Side-chain chemistry of a minibinder against a TfoX N-terminal domain

A surface that mixes hydrophobic side chains with arginine and lysine poses a chemical problem: a binder must cover the nonpolar groups while leaving the charges either solvated or paired. The site considered here, on a TfoX N-terminal domain-containing protein from Planctomycetota, presents that mixture across its strands and loops. All structures and binding effects described below are computed, not observed.

The target sequence is: MAYNEEISSRIFRLLRRRKGLSGKKMFGGFAYLLHGNLCCGVRDDYLILRVGPDAYQQFLQSPHTREFAPAGRVMRGWVVVEQEGFEGEDDLQRLITQAVDFTLSLPPKDAA

The starting minibinder, of 89 residues, is: MTREEIREMLRSVRNMRSIRNGFILAIMISDAISQLDPEDPDQRELVRIFRAFRRFLERVGASPEQRREYRERHREFMRLVREWLRRHR

Predicted starting complex, target first:
Amino acid sequence: MAYNEEISSRIFRLLRRRKGLSGKKMFGGFAYLLHGNLCCGVRDDYLILRVGPDAYQQFLQSPHTREFAPAGRVMRGWVVVEQEGFEGEDDLQRLITQAVDFTLSLPPKDAA
Amino acid sequence: MTREEIREMLRSVRNMRSIRNGFILAIMISDAISQLDPEDPDQRELVRIFRAFRRFLERVGASPEQRREYRERHREFMRLVREWLRRHR
Repeated sequence: MAYNEEISSRIFRLLRRRKGLSGKKMFGGFAYLLHGNLCCGVRDDYLILRVGPDAYQQFLQSPHTREFAPAGRVMRGWVVVEQEGFEGEDDLQRLITQAVDFTLSLPPKDAA
Repeated sequence: MTREEIREMLRSVRNMRSIRNGFILAIMISDAISQLDPEDPDQRELVRIFRAFRRFLERVGASPEQRREYRERHREFMRLVREWLRRHR
């Protein structure tokens, strides 16, 4: 299985009342979008979060948090959080809130 | 994104030929789109290329047929962006 569905379910419970929420099951992971903008994703047992360039360095200092660097290319504004970093619901809520806040600052990309 | 940043991104994307990379690739494409200006005439075509590939990545699954389609669409994406780079200096 390409992602832990318990993790995606935990995120859904935090986001279920948000306007513009959509979930996309993809091969290799699950993504949540707000108004067509990708907000966060689940792959295996970890999170990929769009925290934005302003919060990026601060979030990199968080426990169990590292750069998102696919094929060695660091993507500023994105972090990976290992499962240990969101075992508690308060930790998960804090992480997801930042990703939501940044994503809602972007222009909507809903179809037409 | 500058042309050099686009070339650097393509070096990473080139190595993502397996459908197992599809999710990570979709994230990379989404980020790249946010750095492009659809109002810039030169970048408008590139934005369309990126958006089309992202829409495909959002729907692709795991069947043998879809694995073949992934490789074909990945190859097409690489070709289209390289062609764009060639035409823009």

The binder lays its second helix across the target's strands, with its third helix alongside. Every edit is to the binder, and each round starts from the best design so far and is compared with it.

Round 1 combines M16L and F23W. Binder M16, in the first helix, grazes target P70. F23, in the second, lies against target M26, G28 to A31 and G41 to R43, with a backbone hydrogen bond to target F27. Following these edits, the complex shows greatly impaired predicted binding. L16 meets target A71, while W23 reaches target I48 but loses G28, G29, V42 and the hydrogen bond. The indole may be too large for this glycine-lined hollow, although its effect is not isolated.

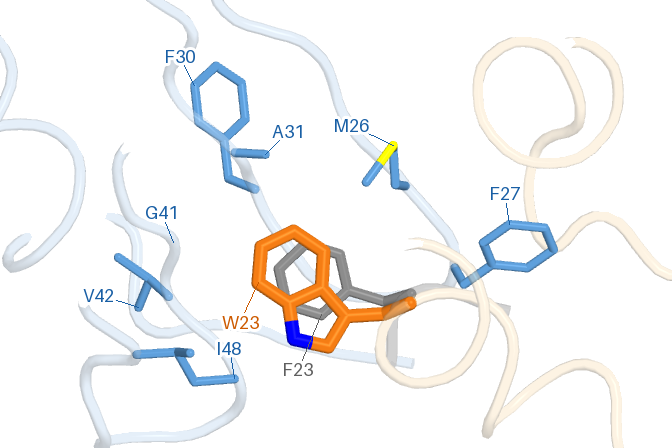
F23W with target M26, F27, F30 and I48; in close-ups the old side chain is gray, the new one orange and target residues blue. Dashes in these pictures mark polar contacts in a single prediction; a bond that most other predictions lack is treated as absent in the text.

Round 2 makes R20Y at a loop residue that touches target F27 and hydrogen-bonds through its backbone to target R43. Once tyrosine is introduced, the modelled interaction persists essentially unaltered. Both contacts survive, suggesting that neither needs arginine, and binder S12 now meets target R73. The edit is not kept.

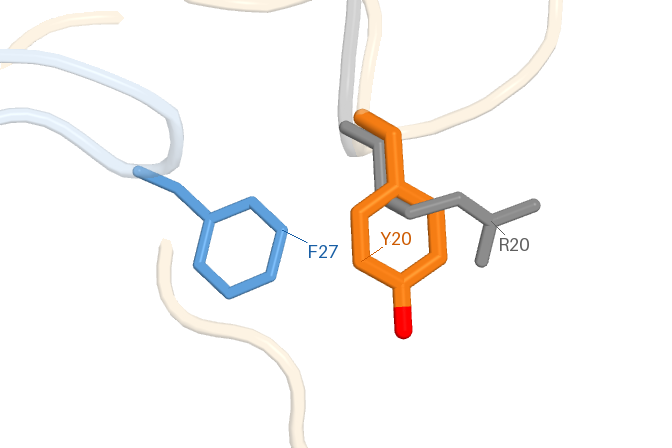
R20Y beside target F27.

Round 3 makes I27R in the second helix, where isoleucine sits among target L38, I48, F68 and W78. This variant is predicted to bind far less tightly than the best design so far, and it cannot be placed reliably. Burying a charge in that hydrophobic cluster is the likely cost.

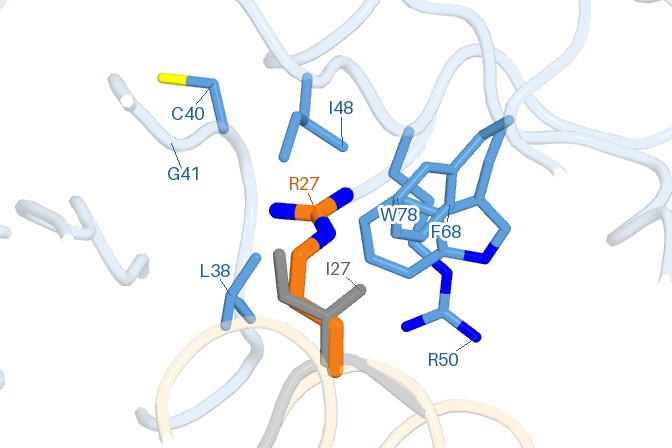
I27R, laid onto the earlier pose, with target L38, I48, F68 and W78.

Round 4 joins F23G, E58H and G61A. Binder F23 fills its hollow, E58 in the third helix contacts target K24 and M26, and G61 in a loop brushes target F27. For this variant, the interface is computed to bind much worse, and no dependable arrangement emerges. Losing the phenyl ring is a plausible cause, but the other edits may contribute.

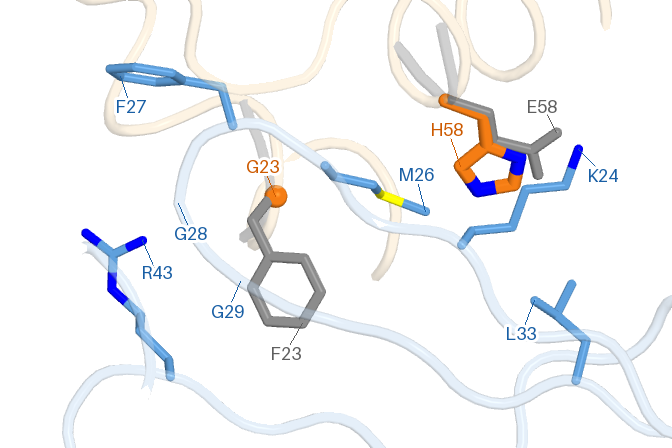
F23G and E58H, laid onto the earlier pose, with target K24, M26, F27 and R43.

Round 5 pairs E8L, at a first-helix residue that skims target R73, with F23N in the hollow. Following these edits, predicted binding is severely impaired, and the binder's placement is uncertain. A small polar amide probably cannot replace the ring's nonpolar surface, though E8L is not examined separately.

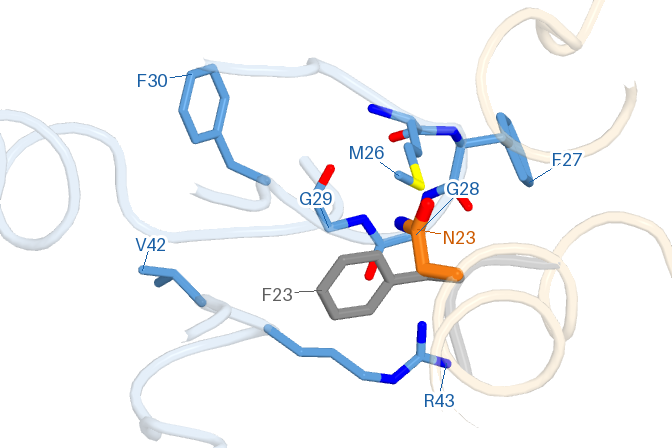
F23N, laid onto the earlier pose, with target M26, F27, V42 and R43.

Round 6 makes I19Y and D31V. Binder I19, in a loop, touches target F27; D31, in the second helix, forms a salt bridge with target R50, rests against M75 and W78, and hydrogen-bonds to W78. Once both edits are introduced, the modelled interaction weakens sharply. Y19 still meets target F27, though binder A62 no longer does. V31 keeps the nonpolar contacts but loses the polar ones, which may explain the decline.

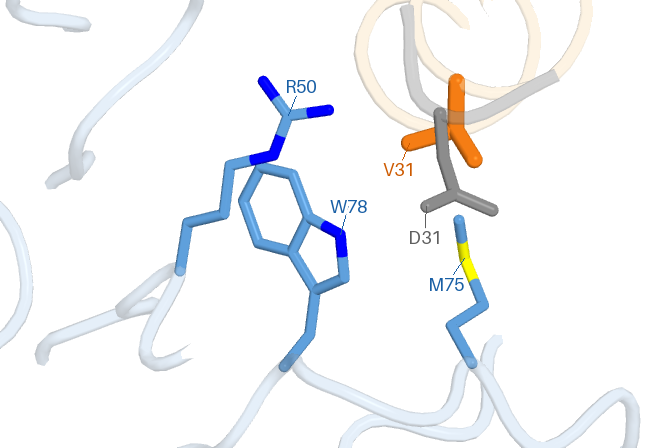
D31V with target R50, M75 and W78.

Round 7 makes R54F in the third helix, where arginine sits near the like charge of target K109. The variant is predicted to bind more tightly and becomes the best design so far. F54 lies against target L33 and L38, and binder I33 gains contact with target K109, although binder R20 loses its hydrogen bond to target R43. The edit probably both relieves repulsion and covers hydrophobic surface.

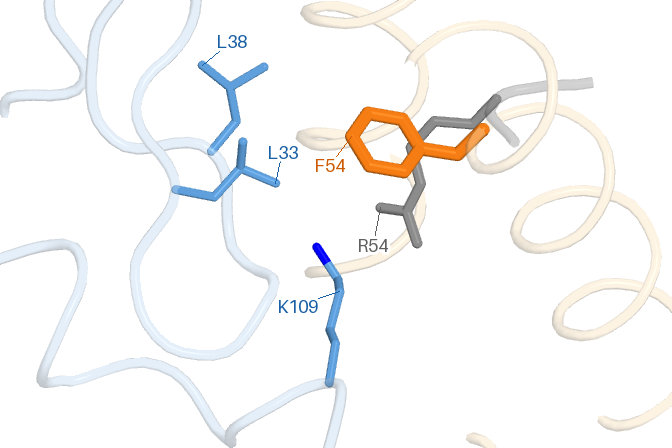
R54F with target L33, L38 and K109.

Round 8 combines M9Q in the first helix with A62G in a loop, at residues that now only graze target R73 and F27, respectively. For this variant, the interface is expected to bind about as well as before. Both contacts remain marginal, consistent with peripheral positions, and neither edit is retained.

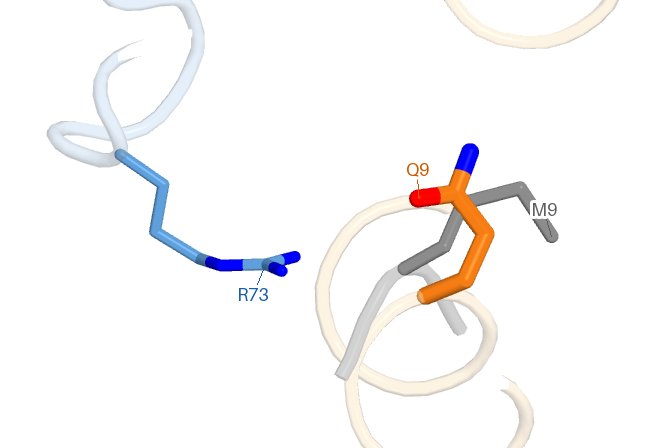
M9Q beside target R73.

Round 9 makes M9L alone, again changing the methionine that brushes target R73. Following this edit, predicted binding is essentially unchanged. Leucine makes an equally faint contact, binder M16 slips away from target P70, and the edit is set aside.

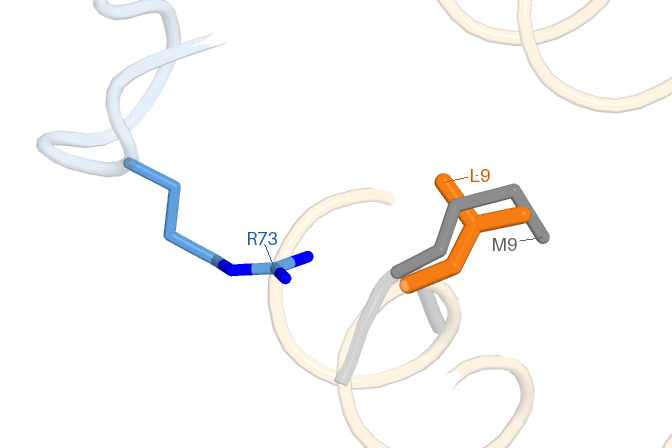
M9L beside target R73.

Round 10 pairs F23Y in the hollow with S30E in the same helix, where serine touches target L38 and shares a backbone hydrogen bond with target K109. Once these are introduced, the computed interaction weakens. Y23 hydrogen-bonds to the backbone of target F30 and V42 but loses G28, A31, G41 and the bond to F27. E30 forms salt bridges with target R50 and K109 and bonds to the L38 backbone. Binder A26, I27 and I33 lose contacts, so the new polar bonds may come at the expense of fit.

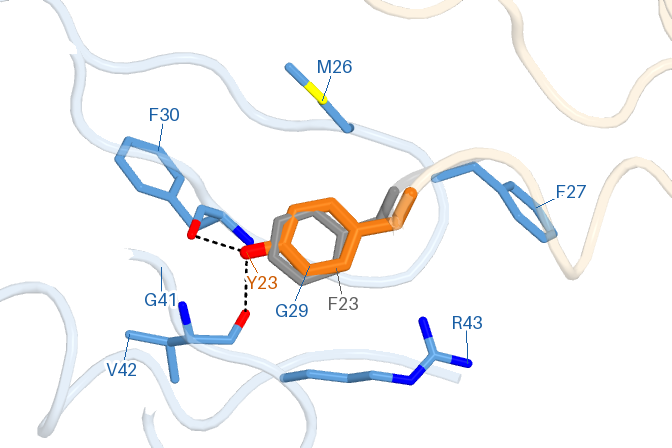
F23Y with target M26, F30, V42 and R43.

Round 11 joins I19V, V47I and E58I. Binder I19 touches target F27, V47 in the third helix has no steady partner, and E58 now only skirts target K24, K25, M26 and L33. The variant is predicted to bind about as tightly as the best design so far and is not kept. V19 retains target F27, I47 stays clear, and I58 meets target K24. Binder F23 loses its backbone bond and S30 its contact with target L38, so small gains and losses may cancel.

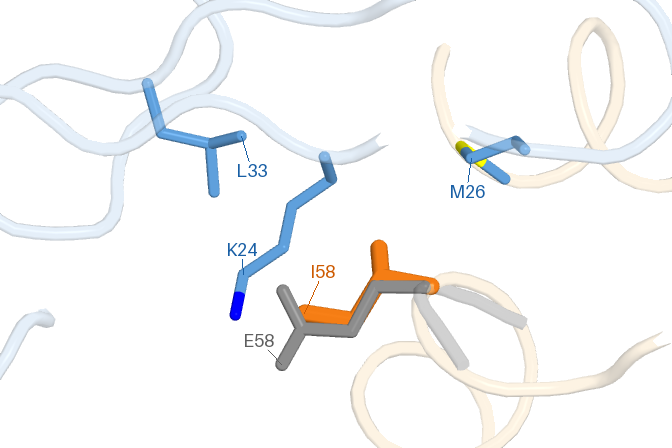
E58I with target K24, M26 and L33.

Round 12 makes F23Y alone, adding a hydroxyl to the ring in the glycine-lined hollow. For this variant, the modelled interface binds far worse. Y23 repeats its contacts from round 10, while binder R20 and I24 part from target F27 and R43, respectively. The hydroxyl apparently unseats the ring despite its new hydrogen bonds. The milder loss in round 10 suggests that S30E partly compensates there.

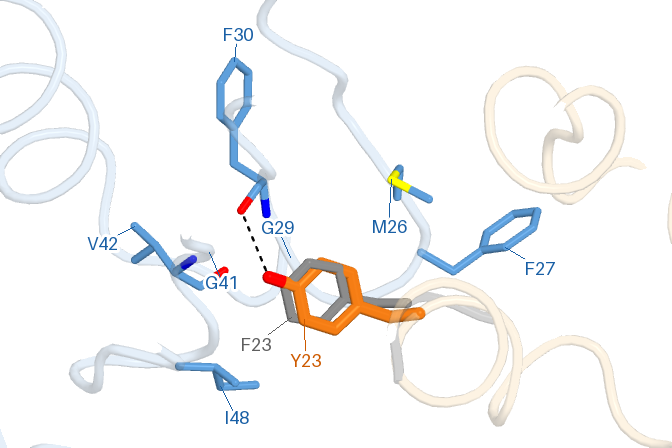
F23Y with target F27, F30, V42 and I48.

Round 13 combines N15L, at a first-helix residue with no steady contact, and S30D, at the serine beside target L38 and K109. Following these edits, the complex shows improved predicted binding, and both are carried forward. L15 only grazes target A71, whereas D30 forms salt bridges with target R50 and K109 and hydrogen-bonds to the L38 backbone. A carboxylate between these positive charges is the likelier explanation, in keeping with S30E, but the edits are not separated.

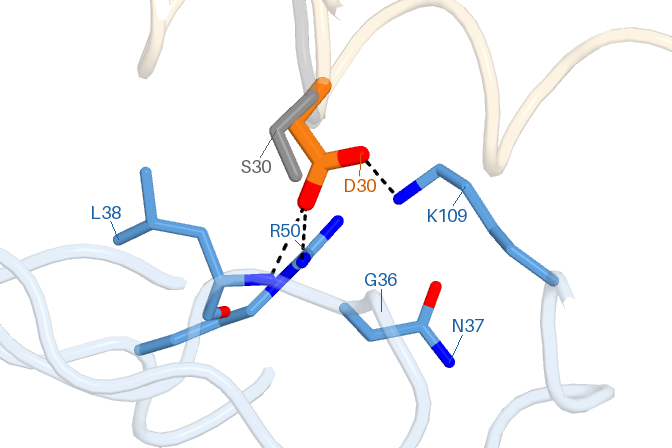
S30D with target L38, R50 and K109.

Round 14 makes R20W at the loop arginine that leans against target F27. Once tryptophan is introduced, the computed interaction persists much as before, and the edit is dropped. W20 keeps that contact. Binder S12 and G22 gain interactions while M16, I19 and A26 lose them, perhaps an even trade.

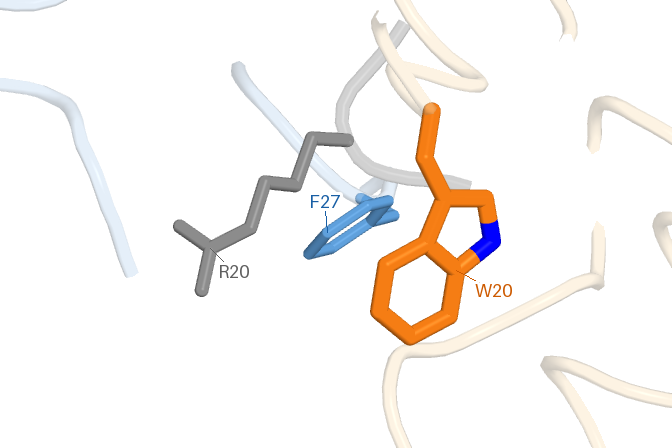
R20W beside target F27, with the old binder laid onto the new pose.

Round 15 joins M28F, D30F and F54M. Binder M28, in the second helix, touches target P70 and M75; D30 pairs with target R50 and K109; and F54 covers target L33, L38 and K109. The variant is predicted to bind far less tightly. F28 keeps the same neighbours, but binder F30 meets target N37 and L38 without salt bridges, and M54 merely brushes target M26. Lost charge pairing and lost hydrophobic cover probably both matter.

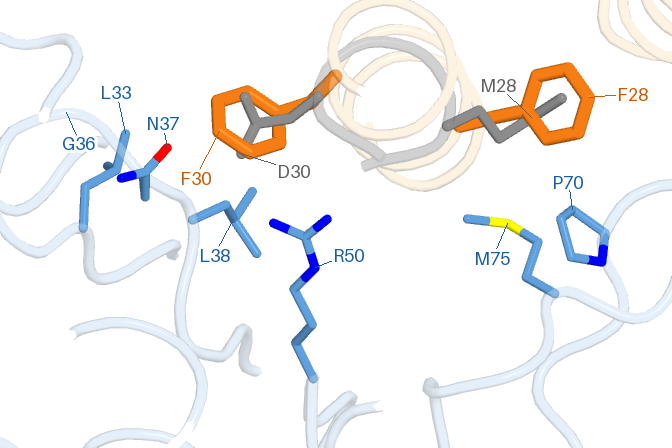
D30F and M28F with target N37, L38, R50, P70 and M75.

Round 16 pairs M9E, at the fringe of target R73, with A26L, where a second-helix alanine abuts target M26. For this variant, the interface is expected to bind worse. E9 has no steady partner. L26 adds contact with target L38, but binder F54 loses it, and M16 and I24 part from target P70 and R43. Leucine may crowd the interface, although M9E could share the blame.

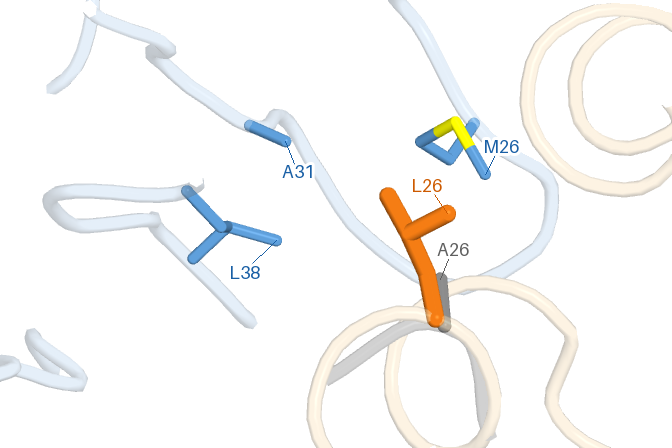
A26L with target M26, A31 and L38.

Round 17 makes I27Y and D30R, changing the isoleucine in the hydrophobic cluster and the aspartate between target R50 and K109. Following these edits, predicted binding is greatly impaired, with no trustworthy placement. Tyrosine may be too bulky, and arginine would face like charges, but neither effect is isolated.

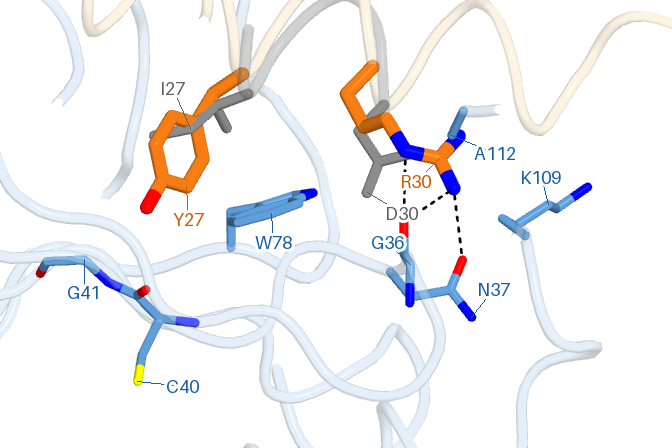
I27Y and D30R with target N37, C40, W78 and K109.

Round 18 combines M9L, G22I and E58L. Binder M9 grazes target R73, G22 in the second helix grazes target F27, and E58 skirts target K24 to M26 and L33. Once these are introduced, the modelled interaction strengthens, and all are kept. L9 now rests against target R73, I22 against F27, and L58 against M26 and L33, while binder V60 replaces A62 beside target F27. Added hydrophobic cover is the probable reason. Since M9L alone is neutral in round 9, the other edits are likelier contributors, in unknown shares.

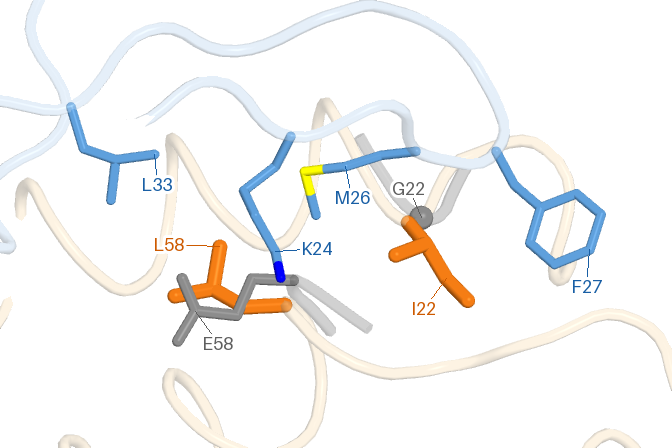
E58L and G22I with target K24, M26, F27 and L33.

Round 19 makes L9I at the leucine resting against target R73. The variant is predicted to bind about as tightly as the best design so far. Isoleucine only brushes that arginine, suggesting that the contact adds little, and leucine stays.

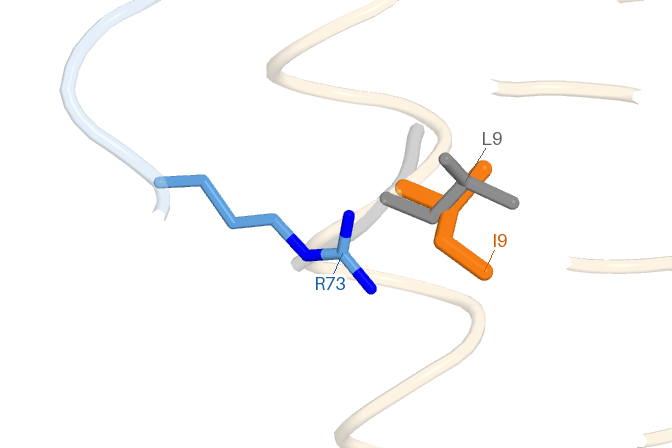
L9I beside target R73.

The best design overall is that of round 18. It carries M9L, N15L, G22I, S30D, R54F and E58L, has a confidently modelled interface, and is predicted to bind far better than the start.

Its sequence is: MTREEIRELLRSVRLMRSIRNIFILAIMIDDAISQLDPEDPDQRELVRIFRAFFRFLLRVGASPEQRREYRERHREFMRLVREWLRRHR

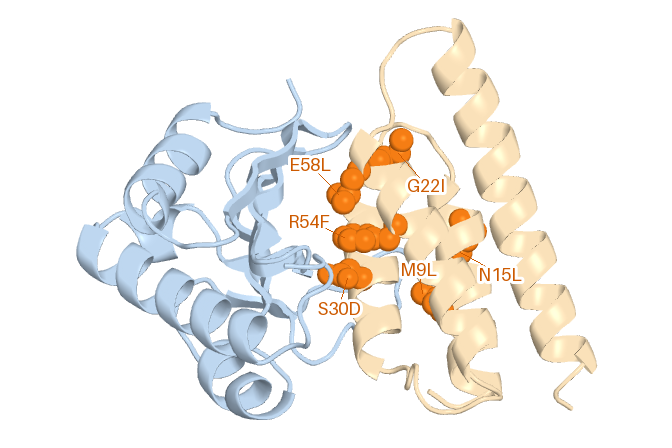
The final complex, with the target pale blue, the binder pale orange and side chains that differ from the start as orange spheres.

The predictions favor a binder anchored by its second helix, with phenylalanine at position 23 in the glycine-lined hollow and isoleucine at 27 among target L38, I48, F68 and W78. Every variant altering either fares worse, even when the only change is a hydroxyl on F23. Beside this core, they favor aspartate at binder position 30, paired with target R50 and K109, and retaining D31, which hydrogen-bonds to target W78.

Around the core, the predictions favor nonpolar cover: binder F54 over target L33 and L38 and, less certainly, I22 against target F27 and L58 against target M26 and L33. Binder positions 9 and 20 appear tolerant. The choices to avoid are arginine at 27 or 54, and probably also a positive or bulky residue at 30, a nonpolar one at 31, and added bulk at 26.